# Designing a minibinder for a DOD-type homing endonuclease domain

The target is a DOD-type homing endonuclease domain-containing protein from a Candidatus Aenigmatarchaeota archaeon.

Target sequence: MRLNKIKPQSSKLTLAKVRLIARLKGDGSIYVSGRKKTNYFIKYESNNLAELKQFANDLKKVYGLRPKFTTYRSGINPRKFLKVVYVRSKLAYEDLQKYGPFTSREWRVPSCIKEASRRIQAEFLRIFFEDEGTVNVKGKEVRLYSINKVGLEEIRKMLRNFRIIAKIRGGFGQKRNVYAIIIRGKNNLSLFKKFIGFRSKRKNKKLEKIIRK

Starting binder: MKYSEEKLKKAEELKKRYMKNLKEFPGPLSSRIIRHIMHEFDRELEKIADGNKELADEVRQEFFQEMEEYQKDR

Folding the sequences together gives this model.
């Protein structure tokens, strides 16, 4: 019996697949385009080549795909070029959609990740904070802004699994519709660095600086 | 002049409000939040411009440049 070559590998919740899901919740996108809606795209944007390469490698590991690297003009600012990795695949699209929604207003942490091992949960959080989180050195905190309060509440609950106590505050932005999850205090920041952290050396150095002080 | 003084004044006031609000965010912002702010600004700006592409393009570029300069080195 011959199984679909992608299904057995793609159905397993590996670290590579968790990273793909996390990036799609962050700076990635998944969509159908074209006149007859036949182009199934999976795409990730970053100014950091290492992050683009990881997304590409994870698509290869999970689905056997060979994504393309390109630049194109920003839709919102046509005078800017964006660095992108992308691929077309209906099978990968349909598989990844099981973990949707991914839109900025609707994303959630998938149930399978909430119920997964701490290793899987930590990898999800690490990638999500890499894409969406920042280190505020002056304020001695890690922050992550989003318009999706409910999604942030799920992130806060997952952080508690690592004994990291974060706060959610709202009222940011012109329309007061942006929320922040905020990790403060030497103990919380030390636990975040120990179990979650960032991929970026720059962000990790900033984090070490505020923990040391 | 390719656009009215009233529309230009409203567009500049919009830009000032968004810049003031941007400065109220503690710490640096991710590219996703920057893009969100750009989209919100653009939707409001397009209403003011009401089809005047030259006004919209000019003020949009000014705001994006100011925002990028403010976020630089944060």
């Amino acid at each position: 019996m011959r199984l679909n070559k992608i299904k057995p590998q793609s159905s397993k919740l590996t670290l590579a697949k968790v990273r793909l899901i996390a990036r799609l919740k962050g700076d990635g996108s998944i969509y159908v385009s074209g006149r007859k809606k036949t182009n199934y795209f999976i795409k990730y944007e970053s100014n950091n080549l290492a992050e683009l390469k990881q997304f590409a490698n994870d698509l290869k590991k999970v689905y056997g795909l060979r994504p393309k690297f390109t630049t194109y003009r920003s839709g919102i600012n046509p005078r800017k070029f964006l660095k992108v990795v992308y691929v077309r695949s209906k099978l990968a699209y349909e598989d990844l959609q099981k973990y949707g929604p991914f839109t900025s207003r609707e994303w959630r942490v998938p149930s399978c990740i909430k119920e997964a091992s701490r290793r899987i949960q930590a990898e999800f959080l690490r990638i999500f904070f890499e894409d969406e989180g920042t280190v505020n050195v002056k304020g001695k905190e890690v922050r992550l802004y989003s318009i999706n309060k409910v999604g942030l509440e799920e992130i806060r609950k997952m952080l508690r699994n690592f004994r990291i106590i974060a706060k959610i505050r709202g009222g940011f932005g012109q329309k007061r519709n942006v929320y922040a999850i905020i990790i403060r205090g030497k103990n919380n920041l030390s636990l975040f660095k120990k179990f979650i952290g960032f991929r970026s050396k720059r962000k990790n150095k900033k984090l070490e600086k505020i923990i040391r002080k | 002049m390719k656009y009215s003084e009233e529309k230009l004044k409203k567009a500049e006031e919009l830009k000032k409000r968004y810049m003031k609000n941007l400065k109220e965010f503690p710490g640096p912002l991710s590219s996703r939040i920057i893009r969100h702010i750009m989209h919100e600004f653009d939707r409001e700006l397009e209403k003011i411009a009401d089809g005047n592409k030259e006004l919209a393009d000019e003020v949009r570029q000014e705001f994006f440049q100011e925002m990028e300069e403010y976020q630089k080195d944060r």

All structures and binding changes here are computed rather than measured, and reflect how a structure prediction model rates each variant's interface.

## The binder's loop and helix 2

Q: What does G to F at position 27, in the binder's loop, do?

A: It brings a predicted loss. The glycine only grazes target N136, and the ring only grazes target T134. Contacts shift nearby, and binder P26 loses its backbone hydrogen bond to target Y145. The loop may need glycine's flexibility.

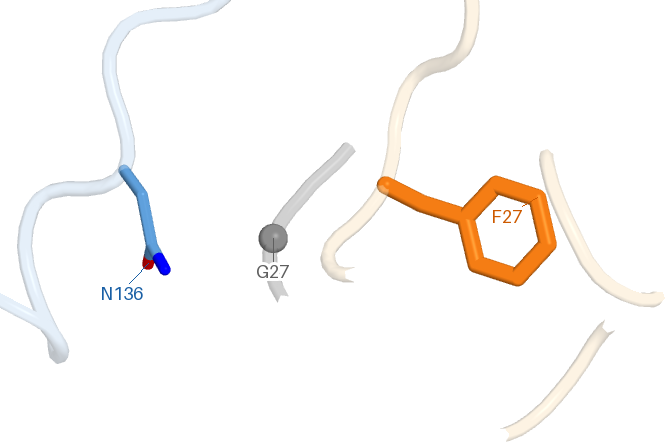
G to F at position 27 near target N136, with the old side chain gray, the new one orange and target residues blue. Dashes in these pictures mark polar contacts in a single prediction; only those that persist from model to model count as bonds in the text.

Q: How does R to W at position 32, in helix 2, fare?

A: It ranks about level with the start, which remains the current lead. The arginine forms a salt bridge with target E132 and hydrogen bonds to the backbone of target K25 and G26. Tryptophan instead lies against target S104, E132, S146 and I147, and this packing may offset the lost polar bonds.

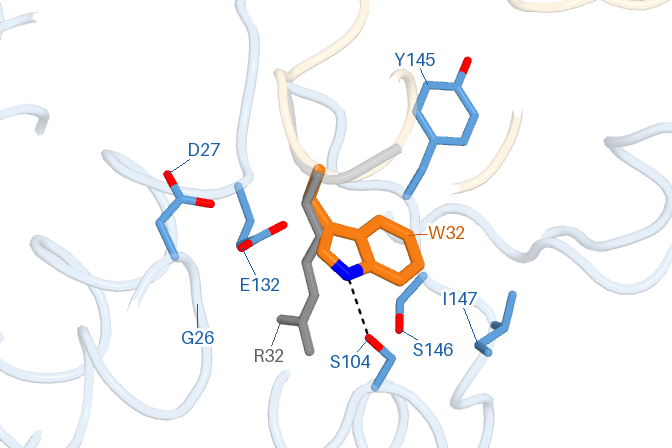
R to W at position 32, with target G26, S104, E132, S146 and I147.

Q: What about R to L at position 32, E to R at position 44 and E to D at position 68?

A: This mutant ranks lower. Binder L32 touches target E132 without the arginine's polar bonds, R44 in helix 2 only brushes target Q174, and D68 in helix 3 retains the salt bridge to target K80. Binder R43 also comes close to the like-charged target K175. No single mutation can be blamed.

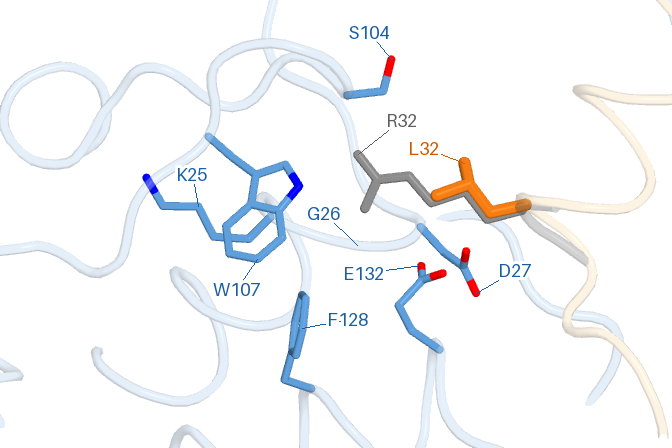
R to L at position 32, with target K25, G26, S104 and E132.

## Along the target's 173–177 stretch

Q: What follows from E to T at position 40, in helix 2?

A: A loss is predicted. Both residues rest against target K175, but only glutamate hydrogen bonds to target N177. That bond also disappears in the tryptophan mutant at no net cost, so losing a negative charge beside K175 may matter too.

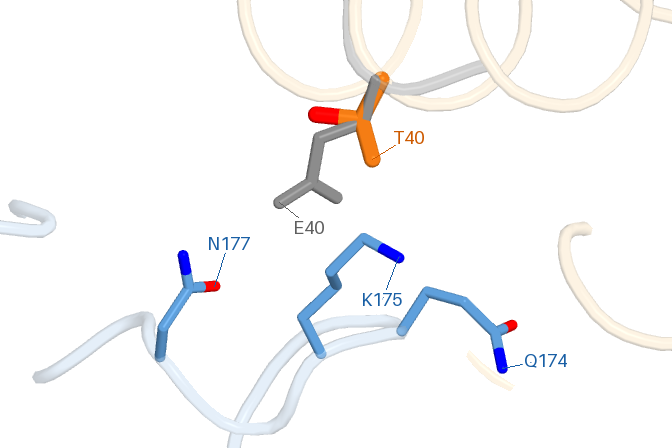
E to T at position 40, with target Q174, K175 and N177.

Q: And N to Y at position 21, S to M at position 31 and E to R at position 40?

A: The predicted loss is large, and the model cannot place the binder reliably. In the current lead, N21 in helix 1 hydrogen bonds to the backbone of target G173 and Q174, while S31 in helix 2 skims target D27. Tyrosine may crowd that backbone and arginine may repel target K175, but the effects cannot be separated.

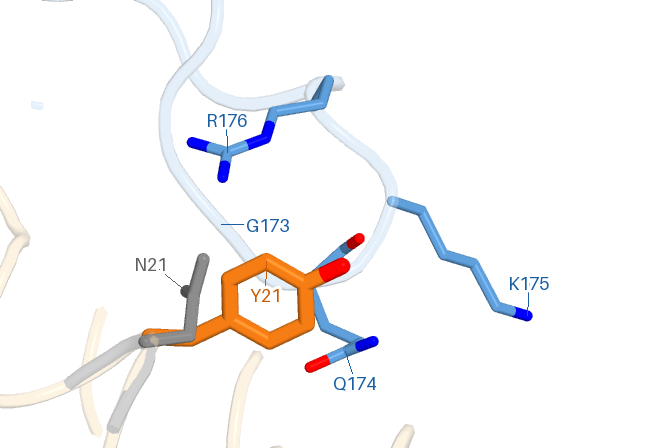
N to Y at position 21, laid onto the earlier design's pose, with target G173 and Q174.

## Around target Y145 and I147

Q: How does P to K at position 26, in the loop, compare?

A: It ranks higher and becomes the current lead. Like proline, lysine packs against target R143 and makes a backbone hydrogen bond to target Y145, though it leaves target F172. Binder S30 gains a hydrogen bond to target E132 and binder R32 one to target L24's backbone, while binder P28 loses its bond to target T134. The lysine's own contacts do not explain the result; releasing proline's constraint may let the loop settle differently.

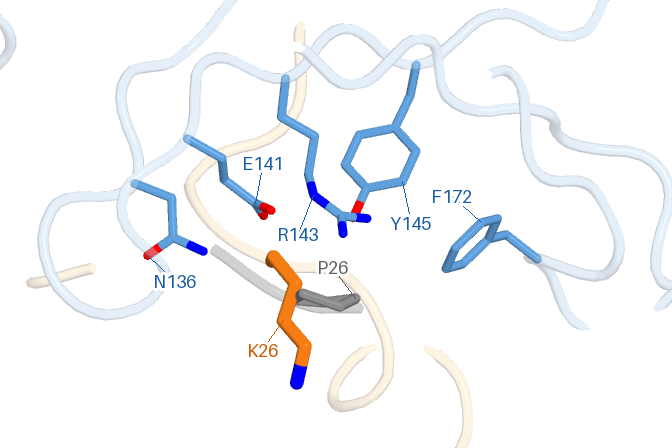
P to K at position 26, with target R143, Y145 and F172.

Q: What happens with N to E at position 21, R to S at position 32 and H to W at position 36?

A: The mutant ranks far lower, with no dependable pose. The mutations replace binder N21 at target Q174, binder R32 at target E132, and H36 in helix 2, which now both touches target I147 and hydrogen bonds to target N177. Tryptophan may be too bulky there, but any of the three could contribute.

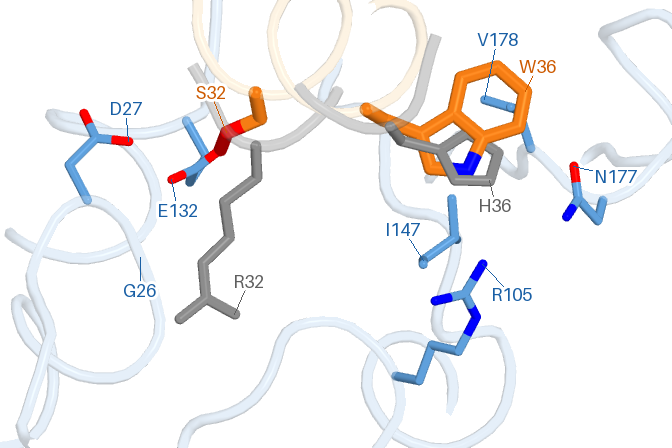
R to S at position 32 and H to W at position 36, with target E132, I147 and N177.

Q: What does H to I at position 36 do by itself?

A: It produces a large predicted loss, and the binder's placement becomes uncertain. Histidine offers both a flat ring for target I147 and a polar nitrogen for target N177. Branched, nonpolar isoleucine cannot make that side-chain bond, which suggests the site depends on histidine's shape and polarity.

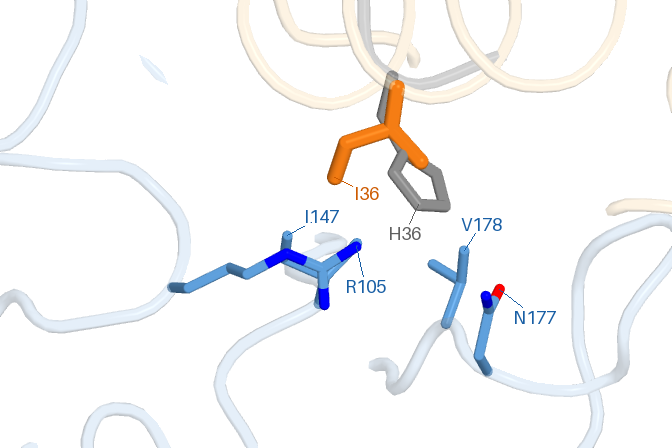
H to I at position 36, laid onto the earlier design's pose, with target I147 and N177.

## Near target E45 and Q174

Q: How do P to Q at position 28, S to R at position 31 and R to Q at position 74 fare?

A: Together they give a predicted gain, and all carry forward. Binder Q28 restores the loop's backbone hydrogen bond to target T134. Where serine only skimmed target D27, binder R31 reaches a salt bridge with target E45 and packs against target L82. At the binder's tip, Q74 just brushes target K206. The new charge pair is a plausible cause, but it is not tested alone.

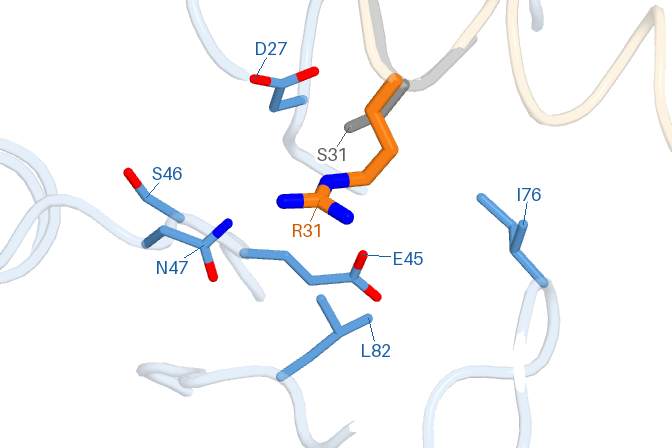
S to R at position 31, with target D27, E45 and L82.

Q: What comes of N to S at position 21, E to D at position 44 and Y to W at position 70?

A: This mutant ranks higher and takes over as the current lead. Binder S21 hydrogen bonds to both the backbone and side chain of target Q174, where asparagine bonded to the side chain. Binder D44 turns a glancing contact with target K175 into a salt bridge, and binder R43 no longer sits close to that lysine. Neither residue at position 70, in helix 3, holds a steady target contact. Better charge matching may help, though the credit cannot be divided.

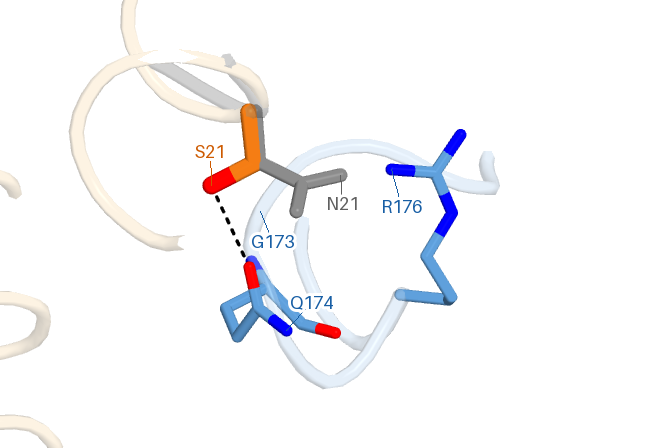
N to S at position 21, with target G173, Q174 and R176.

## Target E132 and the surrounding contacts

Q: What does R to T at position 32 change?

A: The ranking holds about steady, so arginine stays. It hydrogen bonds to the backbone of target L24, K25, G26 and F102, whereas threonine bonds only to target E132. The arginine's network looks important, yet a small polar residue apparently serves about as well.

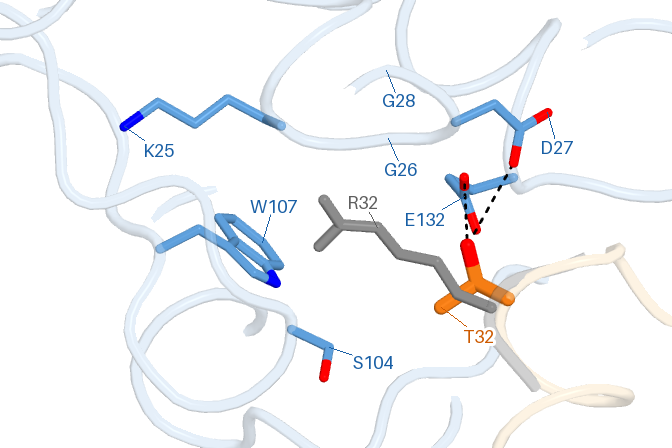
R to T at position 32, with target K25, G26 and E132.

Q: What about R to S at position 32, D to E at position 57 and E to M at position 68?

A: The prediction is essentially unchanged, and the current lead stands. Binder S32 trades the backbone network for a hydrogen bond to target E132. In helix 3, E57 and M68 give up salt bridges to target R79 and K80, respectively. Those pairs seem dispensable in this combination, perhaps because surface salt bridges compete with water.

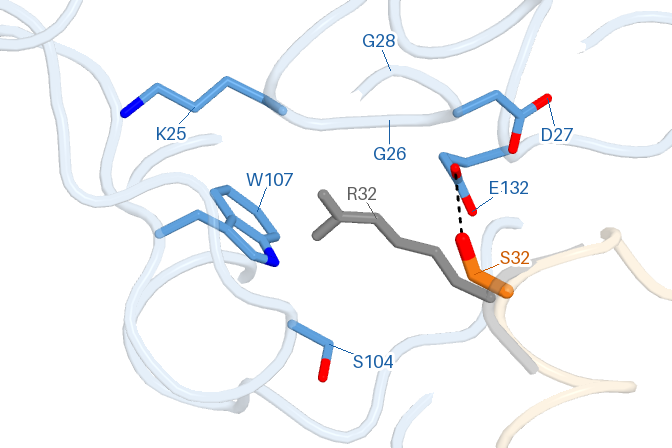
R to S at position 32, with target K25, G26 and E132.

Q: And K to D at position 16, R to T at position 32 and F to Y at position 64?

A: The mutant roughly ties the current lead and is not kept. Position 16, in helix 1, has no lasting target contact with either residue, and binder T32 again bonds to target E132. In helix 3, Y64 lies against target I76, N77 and K80 just as phenylalanine does, so the added hydroxyl appears tolerated.

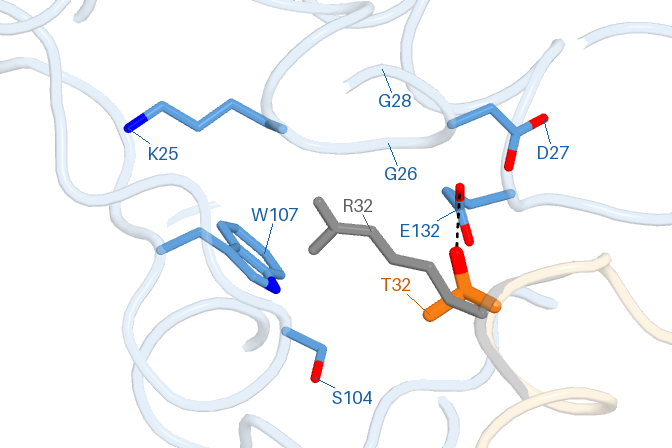
R to T at position 32, with target G26, S104 and E132.

Q: How do K to F at position 26, R to L at position 32 and E to L at position 68 compare?

A: They rank far lower, and no trustworthy pose emerges. Nonpolar residues replace binder K26 beside target N136 and R143, binder R32 beside target E132, and binder E68 opposite target K80. Since positions 32 and 68 tolerate other replacements, F26 is a suspect, but both mutants carrying L32 rank lower, so the cause stays open.

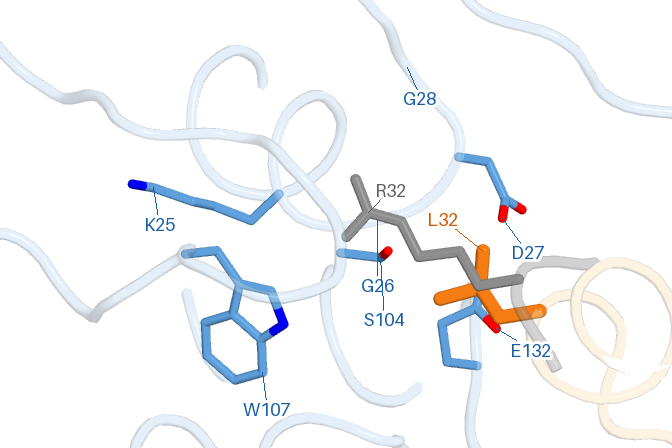
R to L at position 32, with target K25, G26 and E132.

Q: What results from E to T at position 24, K to P at position 26 and R to T at position 32?

A: The outcome is a predicted loss. In helix 1, T24 gives up a salt bridge to target R176 and only grazes target F172. Binder P26 keeps the backbone bond to target Y145 but leaves target N136, and binder Q28 loses its bond to target T134. Binder T32 bonds to target E132 and is neutral alone, so suspicion falls on the lost charge pair and the returning proline.

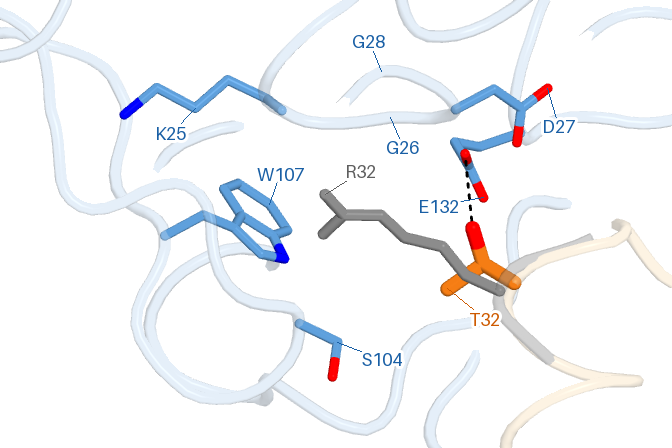
R to T at position 32, with target K25, G26, S104 and E132.

## What this target wants

The best design carries S21, K26, Q28, R31, D44, W70 and Q74. It ranks far higher than the start, and its interface is predicted with confidence.

Final binder: MKYSEEKLKKAEELKKRYMKSLKEFKGQLSRRIIRHIMHEFDRDLEKIADGNKELADEVRQEFFQEMEEWQKDQ

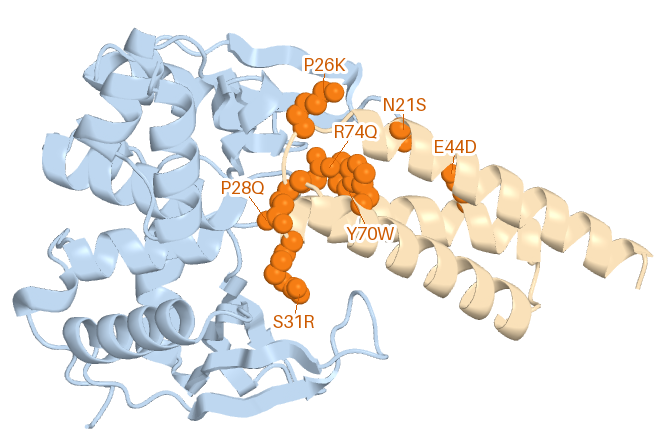
The final complex, with the target pale blue, the binder pale orange and side chains that differ from the start as orange spheres.

The predictions favor histidine at binder position 36, against target I147 and N177, and glutamate at 40, beside target K175. In the loop they favor glycine at 27 and lysine over proline at 26. Binder F25 and I33 pack against target Y145, though neither is varied.

Combined mutations suggest a small polar residue at binder position 21 for target Q174, arginine at 31 for target E45, and acidic residues at 24 and 44 for target R176 and K175. Binder position 32 accepts arginine, threonine, serine or tryptophan, and 64 accepts phenylalanine or tyrosine against target I76.

The predictions argue against phenylalanine at binder position 27, isoleucine at 36 and threonine at 40. Less certainly, they disfavor tyrosine or glutamate at 21, phenylalanine at 26, leucine at 32, tryptophan at 36 and added positive charge near target K175.